Interviewer: A histidine sits among leucine-rich loops on our target, a Rieske domain-containing protein from Chlorella.

The target sequence is MIAASLRPSPVCAGSRPSRRTSLRVQAVWTGTGVKDFDLGSAGGKKVVEIGGQRILLATANGEVKAVSNKCPHLGLPLVGKTALLQGEVANGCVTCPAHGSKFDLSTGEPVGEWIPKMPSLPFVGKIGDTPKPLPTFEARVGASGEIEVNV

The starting minibinder, of 69 residues, is GVKRVFKRAAKLAIRLAREKGMNKEADFIEAMAEEIIDEYDENNKEDRKNYYDLTEYLEQFIEYLEKQQ

Structure prediction before any mutation:
Amino acid sequence: MIAASLRPSPVCAGSRPSRRTSLRVQAVWTGTGVKDFDLGSAGGKKVVEIGGQRILLATANGEVKAVSNKCPHLGLPLVGKTALLQGEVANGCVTCPAHGSKFDLSTGEPVGEWIPKMPSLPFVGKIGDTPKPLPTFEARVGASGEIEVNV
Amino acid sequence: GVKRVFKRAAKLAIRLAREKGMNKEADFIEAMAEEIIDEYDENNKEDRKNYYDLTEYLEQFIEYLEKQQ
């Protein structure tokens, strides 16, 4: 019976949009100061700061990808400053160095086991056991060779 | 603030882990703390949540280590 499934909250909308959802202005294309060639020379990954956000630029299959440098698990950097916090970029994915979550650089979707390296100790529960996607941003290479990101 | 509480928990967790010979875990906590403290702002809502969650994780780990002594 269909009627029972139609008891959602009666927002005055009865699903009649009298006004289109206000569109957010798309974010602005911003130069990163990093050239495509220089990204390749840096091992295919580099972190830049744009508008207060730390963005990881990475090469995947010859293309530049841009993702948040904050792992969606606990906010730890995917590519940090210390040797132990250097996430691997390989096979179109980035692997968080903290607890091992892997993300597709094109979609941000988690790949494989979620936080496989997070210790599971007696009487200690896992924090953040629900997989979450990594925010992604559009990236392009401008005419000068500079990588630009739409944040 | 949440940053000071996190620093305290990290220092204790590192010490207890090294006493138990868990040096890889201690090294990782040390690196993690260094990254978080330098880069994250306790006045940012998301960063405050991360500090809180990591502190809770470290406190659970500390409790486990203390019970094994």

What is the evidence for each effect?

Designer: Structures and outcomes alike are computed predictions, with nothing measured in a lab. Each mutant carries substitutions in the binder and is compared with the incumbent, the best design so far.

Interviewer: Y57, on helix 3, lies against target M118, P119 and I127. Is Y57E a gain, a loss or neutral?

Designer: A predicted gain, and it is kept. The glutamate retains target M118 and hydrogen-bonds to target H99. That bond may help, though shedding the bulky ring could matter as much.

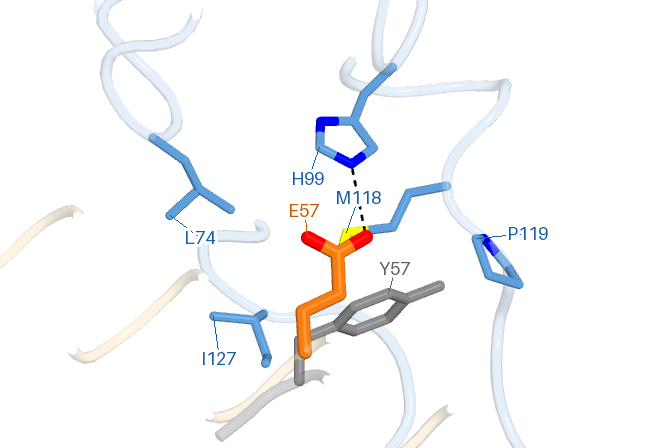
Y57E near target H99, M118 and I127, with the old side chain gray, the new one orange and target residues blue. Throughout, dashed lines are the polar contacts of just the one model drawn; the text counts only contacts that most of the models share.

Interviewer: N50, on the same helix, touches target L74. Does N50T bind more tightly than the incumbent?

Designer: Yes, more tightly in the prediction, so it carries forward. Threonine hydrogen-bonds to the backbone of target L74, its short reach perhaps suiting a loop this close.

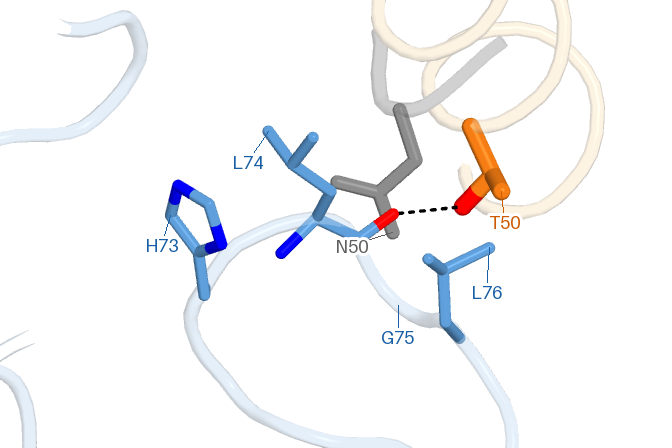
N50T beside target L74 and G75.

Interviewer: E35, on helix 2, meets target P77, G80, K81 and L85, and hydrogen-bonds to that lysine's backbone. Would E35R disrupt binding?

Designer: Yes, predicted binding is severely disrupted, and E35 stays. The mutant cannot be placed reliably. Arginine probably cannot replace glutamate as a hydrogen-bond acceptor, and it brings positive charge toward a lysine.

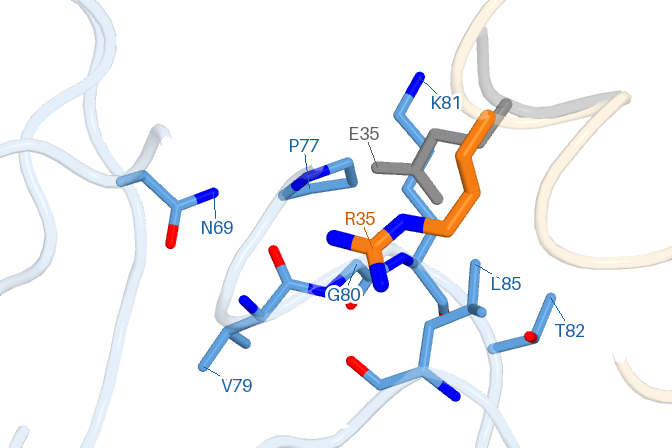
E35R laid onto the earlier design's pose, near target P77, K81 and L85.

Interviewer: E56, on helix 3, rests on target I127. How would you label E56L?

Designer: Neutral by prediction, and not adopted. Leucine only grazes target I127, so it probably buries little extra surface.

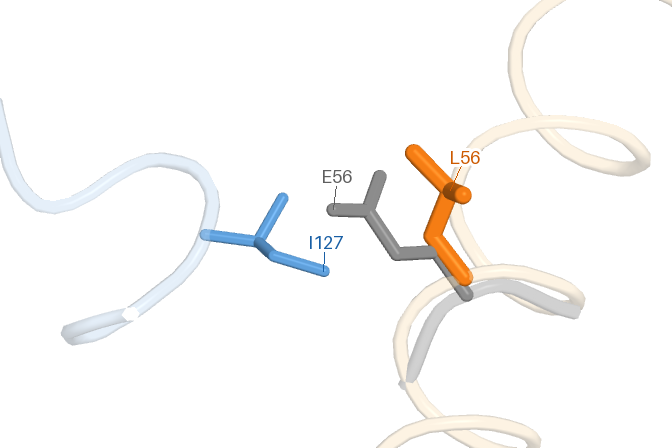
E56L beside target I127.

Interviewer: On helix 2, M32 touches target L76, P77 and L85, E35 holds the target K81 backbone, and I36 meets target L76. Do M32W, E35L and I36H together tighten binding?

Designer: No, modelled binding is far weaker, and the incumbent stands. The binder sits differently, with W32 and H36 bonding to the target L74 backbone and L35 against target L76. Crowding or the lost glutamate could be responsible, but neither is isolated.

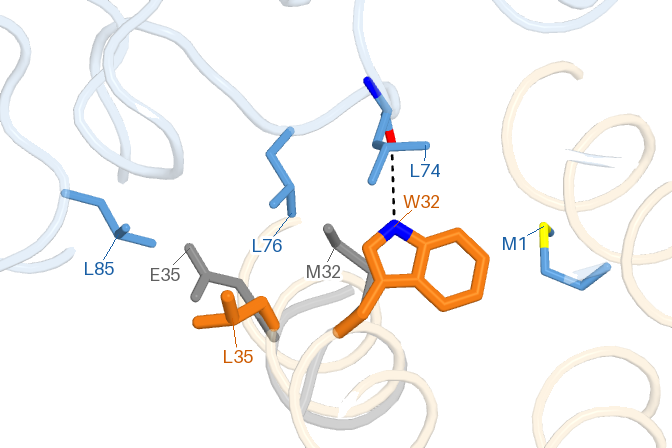
E35L and M32W near target L74, L76 and L85, with the old binder laid onto the new pose.

Interviewer: L54, on helix 3, contacts target L76. Would L54V disrupt binding?

Designer: No, it enhances predicted binding and joins the incumbent. Valine keeps that contact, while binder T50 now meets target G75. A smaller side chain may let the helix settle against the loop.

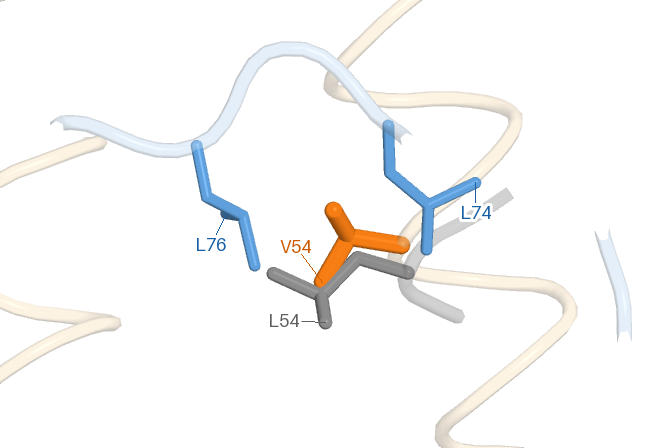
L54V beside target L74 and L76.

Interviewer: M32 and V54 both touch target L76, while D47, on helix 3, forms salt bridges with target R54 and K70. Gain, loss or neutral for M32R, D47M and V54Y together?

Designer: A large predicted loss, so all are dropped. No dependable arrangement emerges. Charge in a greasy patch, lost salt bridges and an oversized ring are all plausible causes.

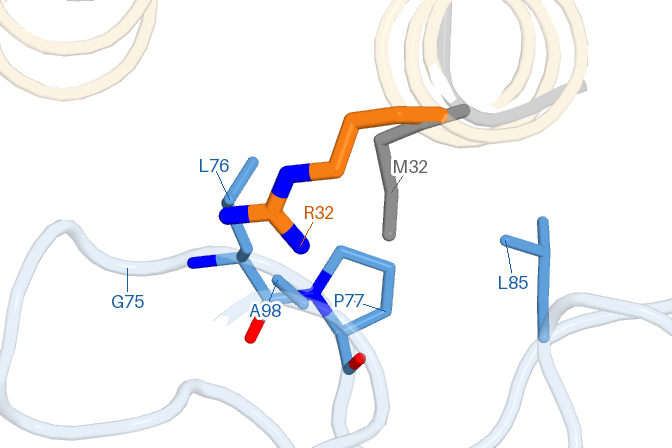
M32R laid onto the earlier design's pose, near target L76, P77 and L85.

Interviewer: D38, on helix 2, has no lasting target contact. Does D38E bind more tightly?

Designer: No, about as tightly in the model, and D38 remains. The longer side chain forms a salt bridge with target K81, but an exposed ion pair may add little in water.

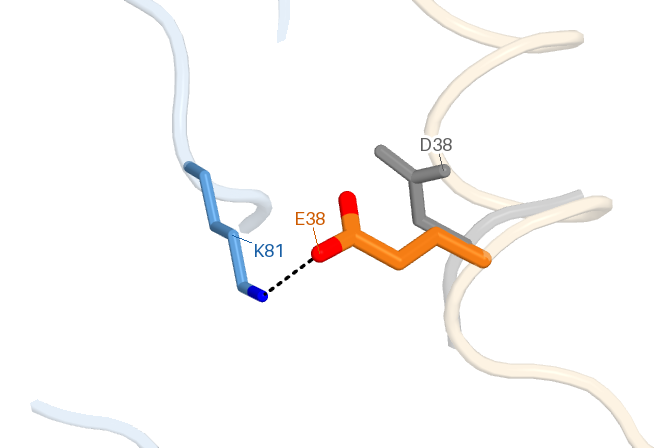
D38E beside target K81.

Interviewer: E63, on helix 3, leans on target F123. Would E63D disturb binding?

Designer: No, predicted binding looks undisturbed, and the incumbent stays. The shorter aspartate loses that contact, suggesting it contributes little.

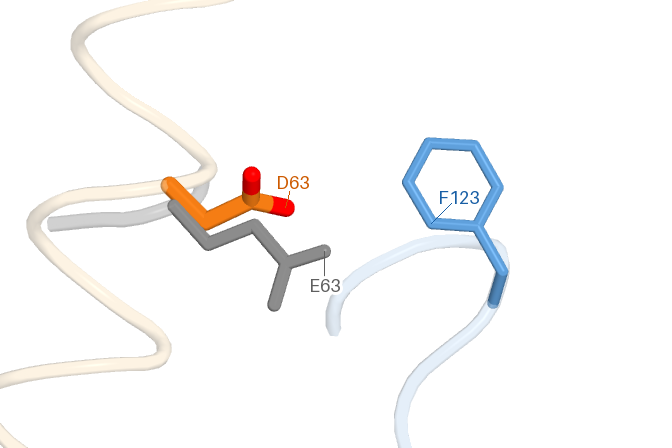
E63D beside target F123.

Interviewer: Y40, in a binder loop, lies against target R54 and P77 and hydrogen-bonds to the target G75 backbone. What label does Y40D get?

Designer: A predicted loss, so tyrosine stays. Aspartate finds no stable partner, and the salt bridge from binder D47 to target R54 disappears. Complementary charge apparently cannot replace the ring's reach and packing.

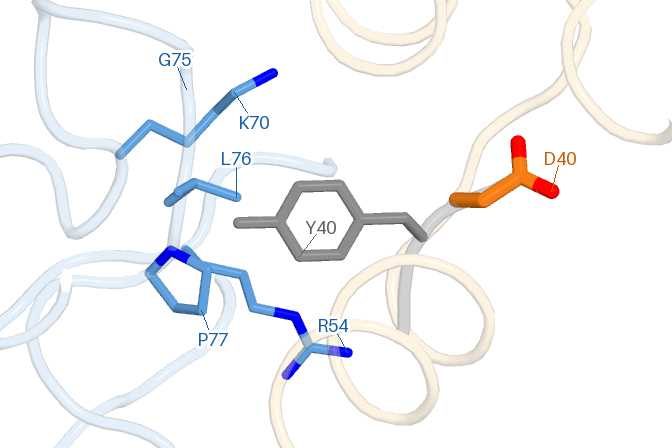
Y40D near target R54, G75 and P77.

Interviewer: E57 touches target M118 and bonds to target H99. Is E57R tighter than the incumbent?

Designer: No, computed binding is about equal, and E57 remains. Arginine instead meets target L74 and pairs with target D129. Either charge seems able to find a partner here.

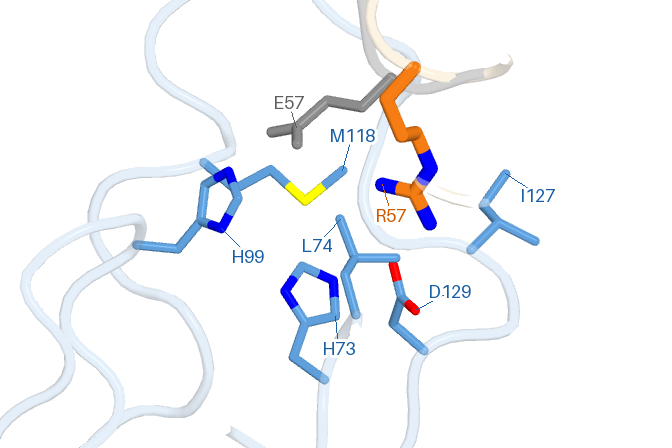
E57R near target L74, H99 and D129.

Interviewer: Along helix 3, D47 pairs with target R54 and K70, D53 touches target L74, and E57 bonds to target H99. Would D47E, D53L and E57M together disrupt binding?

Designer: No, it looks intact in the prediction, though none is kept. E47 preserves both salt bridges, L53 still meets target L74, and M57 lies against target H99, M118 and I127. The histidine hydrogen bond seems dispensable, unless the substitutions offset one another.

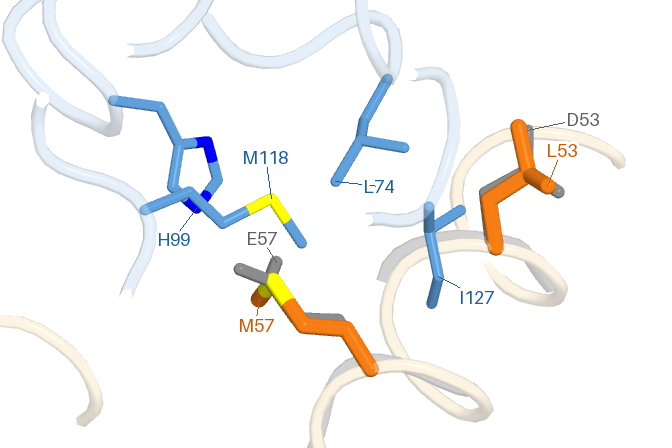
E57M and D53L near target L74, H99, M118 and I127.

Interviewer: Y40 touches target R54 and P77, E57 meets target H99, and Y64, on helix 3, rests on target L121. How do you class Y40R with E57L and Y64W?

Designer: As a large predicted loss, and it is discarded. R40 keeps the bond to target G75 but approaches positively charged target K70. L57 meets target M118 and I127, and W64 shifts to target P122. Repulsion is a reasonable suspect, though any of the three could contribute.

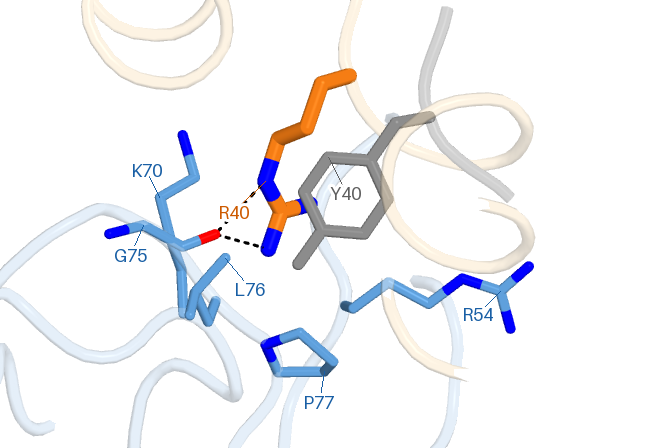
Y40R near target R54, K70 and G75.

Interviewer: D53 sits against target L74. Does D53F bind more tightly?

Designer: No, expected binding is much the same, so D53 stays. Phenylalanine touches the same leucine, suggesting that extra hydrophobic bulk earns little here.

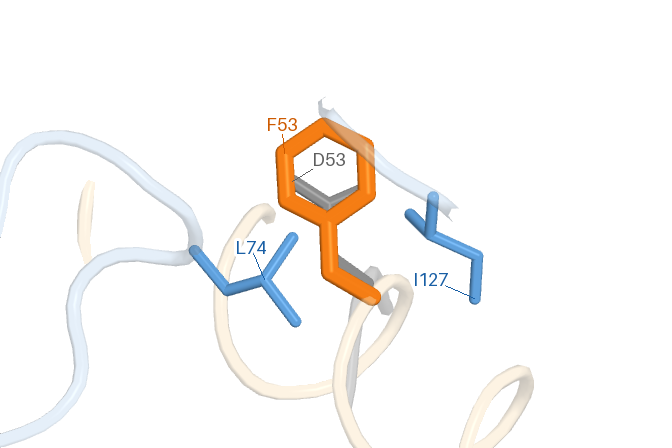
D53F near target L74 and I127.

Interviewer: I36 touches target L76, and E56 target I127. E39, on helix 2, pairs with target K81 and makes a backbone hydrogen bond to target R54. Would I36V, E39V and E56L together disrupt binding?

Designer: No, they enhance predicted binding, and all carry forward. V39 rests against target R54, while V36 and L56 only brush their old partners. E56L alone is neutral on an earlier incumbent, which hints at the valines, but neither can be credited separately.

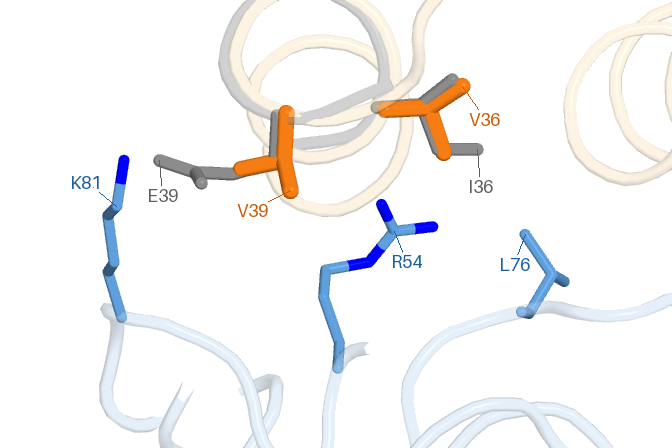
E39V and I36V near target R54, L76 and K81.

Interviewer: D38 now pairs with target K81, while D53 touches target L74 and Y64 target L121. Gain, loss or neutral for D38N, D53V and Y64F?

Designer: Neutral as modelled, leaving the incumbent in place. N38 loses the salt bridge, while V53 and F64 keep their leucine contacts. Neither that bridge nor the tyrosine hydroxyl appears essential.

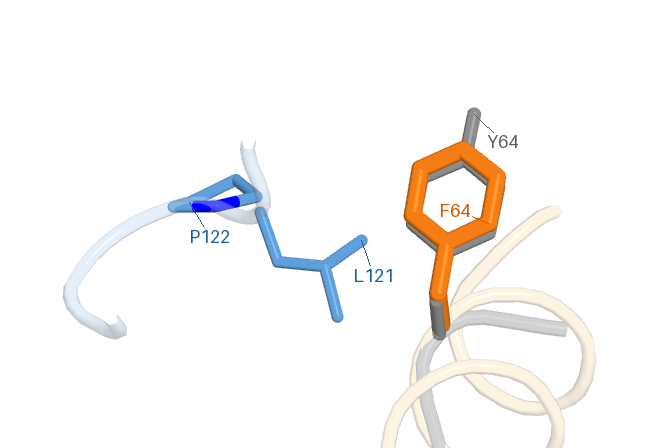
Y64F beside target L121 and P122.

Interviewer: K7 on helix 1, N43 in a loop and E63 have no persistent target contacts in this incumbent. Do K7R, N43L and E63A tighten binding?

Designer: No, predicted binding is far weaker, and none is retained. The new residues make no lasting contacts either. Elsewhere, binder Y40 loses target R54 and P77, and binder E46 loses its backbone bond to target K70. The contacts do not explain why.

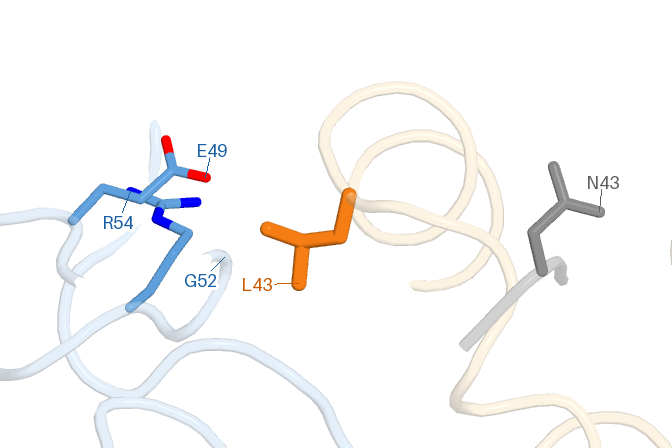
N43L with target E49, G52 and R54, the old binder laid onto the new pose.

Interviewer: D27, on helix 2, just brushes target L84. Would D27K upset binding?

Designer: No, modelled binding looks unaffected, and D27 stays. Lysine makes the same glancing contact, so charge probably matters little at this edge.

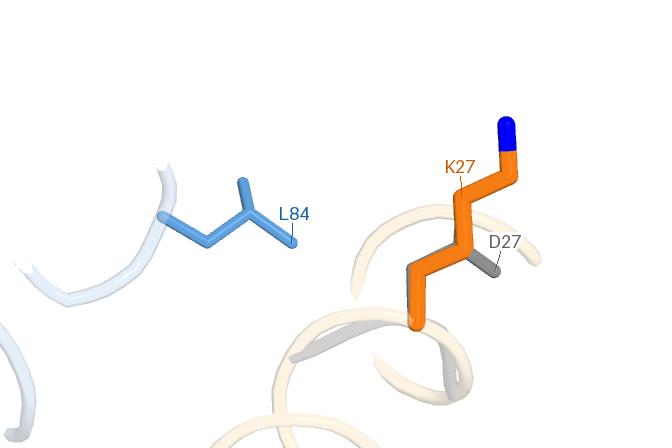
D27K beside target L84.

Interviewer: F61, on helix 3, grazes target L121. Which label fits F61L?

Designer: Predicted neutral, and not taken up. Leucine touches just as lightly, suggesting the ring adds little to the interface.

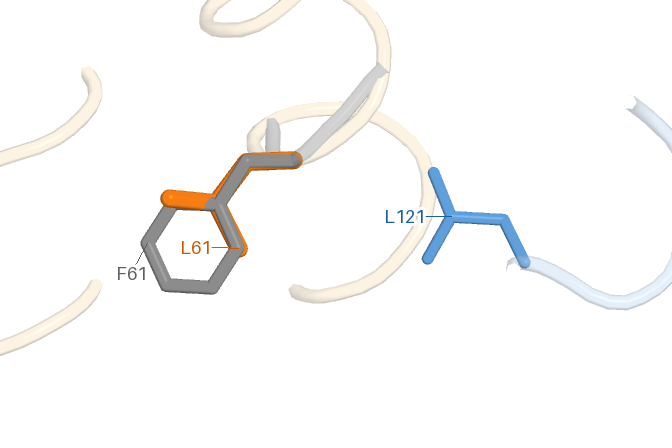
F61L beside target L121.

Interviewer: Which design is best overall?

Designer: The one carrying I36V, E39V, N50T, L54V, E56L and Y57E. Its predicted binding is far better than the starting design's, with a confidently modelled interface.

Its sequence is GVKRVFKRAAKLAIRLAREKGMNKEADFIEAMAEEVIDVYDENNKEDRKTYYDVTLELEQFIEYLEKQQ

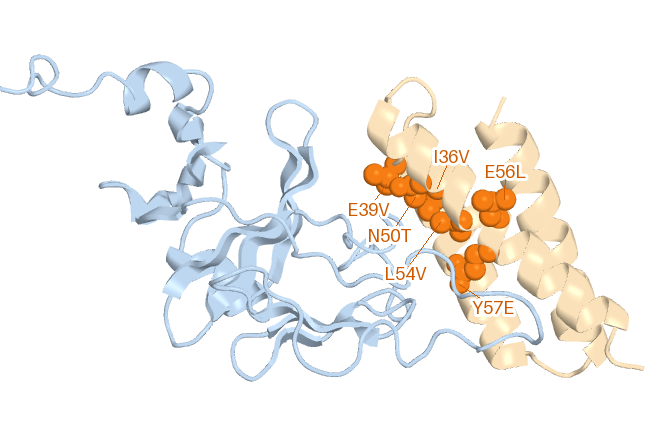
The final complex, with the target pale blue, the binder pale orange and side chains that differ from the start as orange spheres.

Interviewer: What does this target want from a binder?

Designer: The predictions favor hydrophobic packing bordered by well-placed polar groups. On helix 2, F28, A31 and M32 cover the target patch around L76, L84 and L85, while E35 bonds to the target K81 backbone. The Y40 ring and an acid at binder position 47 engage the region around target R54 and K70. Compact side chains, T50 and V54, suit the target loop from L74 to L76, and valines at 36 and 39 are favored as part of a group with L56.

At binder position 57, facing target H99, glutamate is preferred to tyrosine, though other flexible side chains appear to serve. Positions 27, 38, 53 and 61 tolerate the substitutions tried. The predictions argue against arginine at 35 and aspartate at 40 and, less directly, against positive charge at 32 or 40 and large rings at 32 or 54. They also caution against assuming that residues outside the interface are free to change.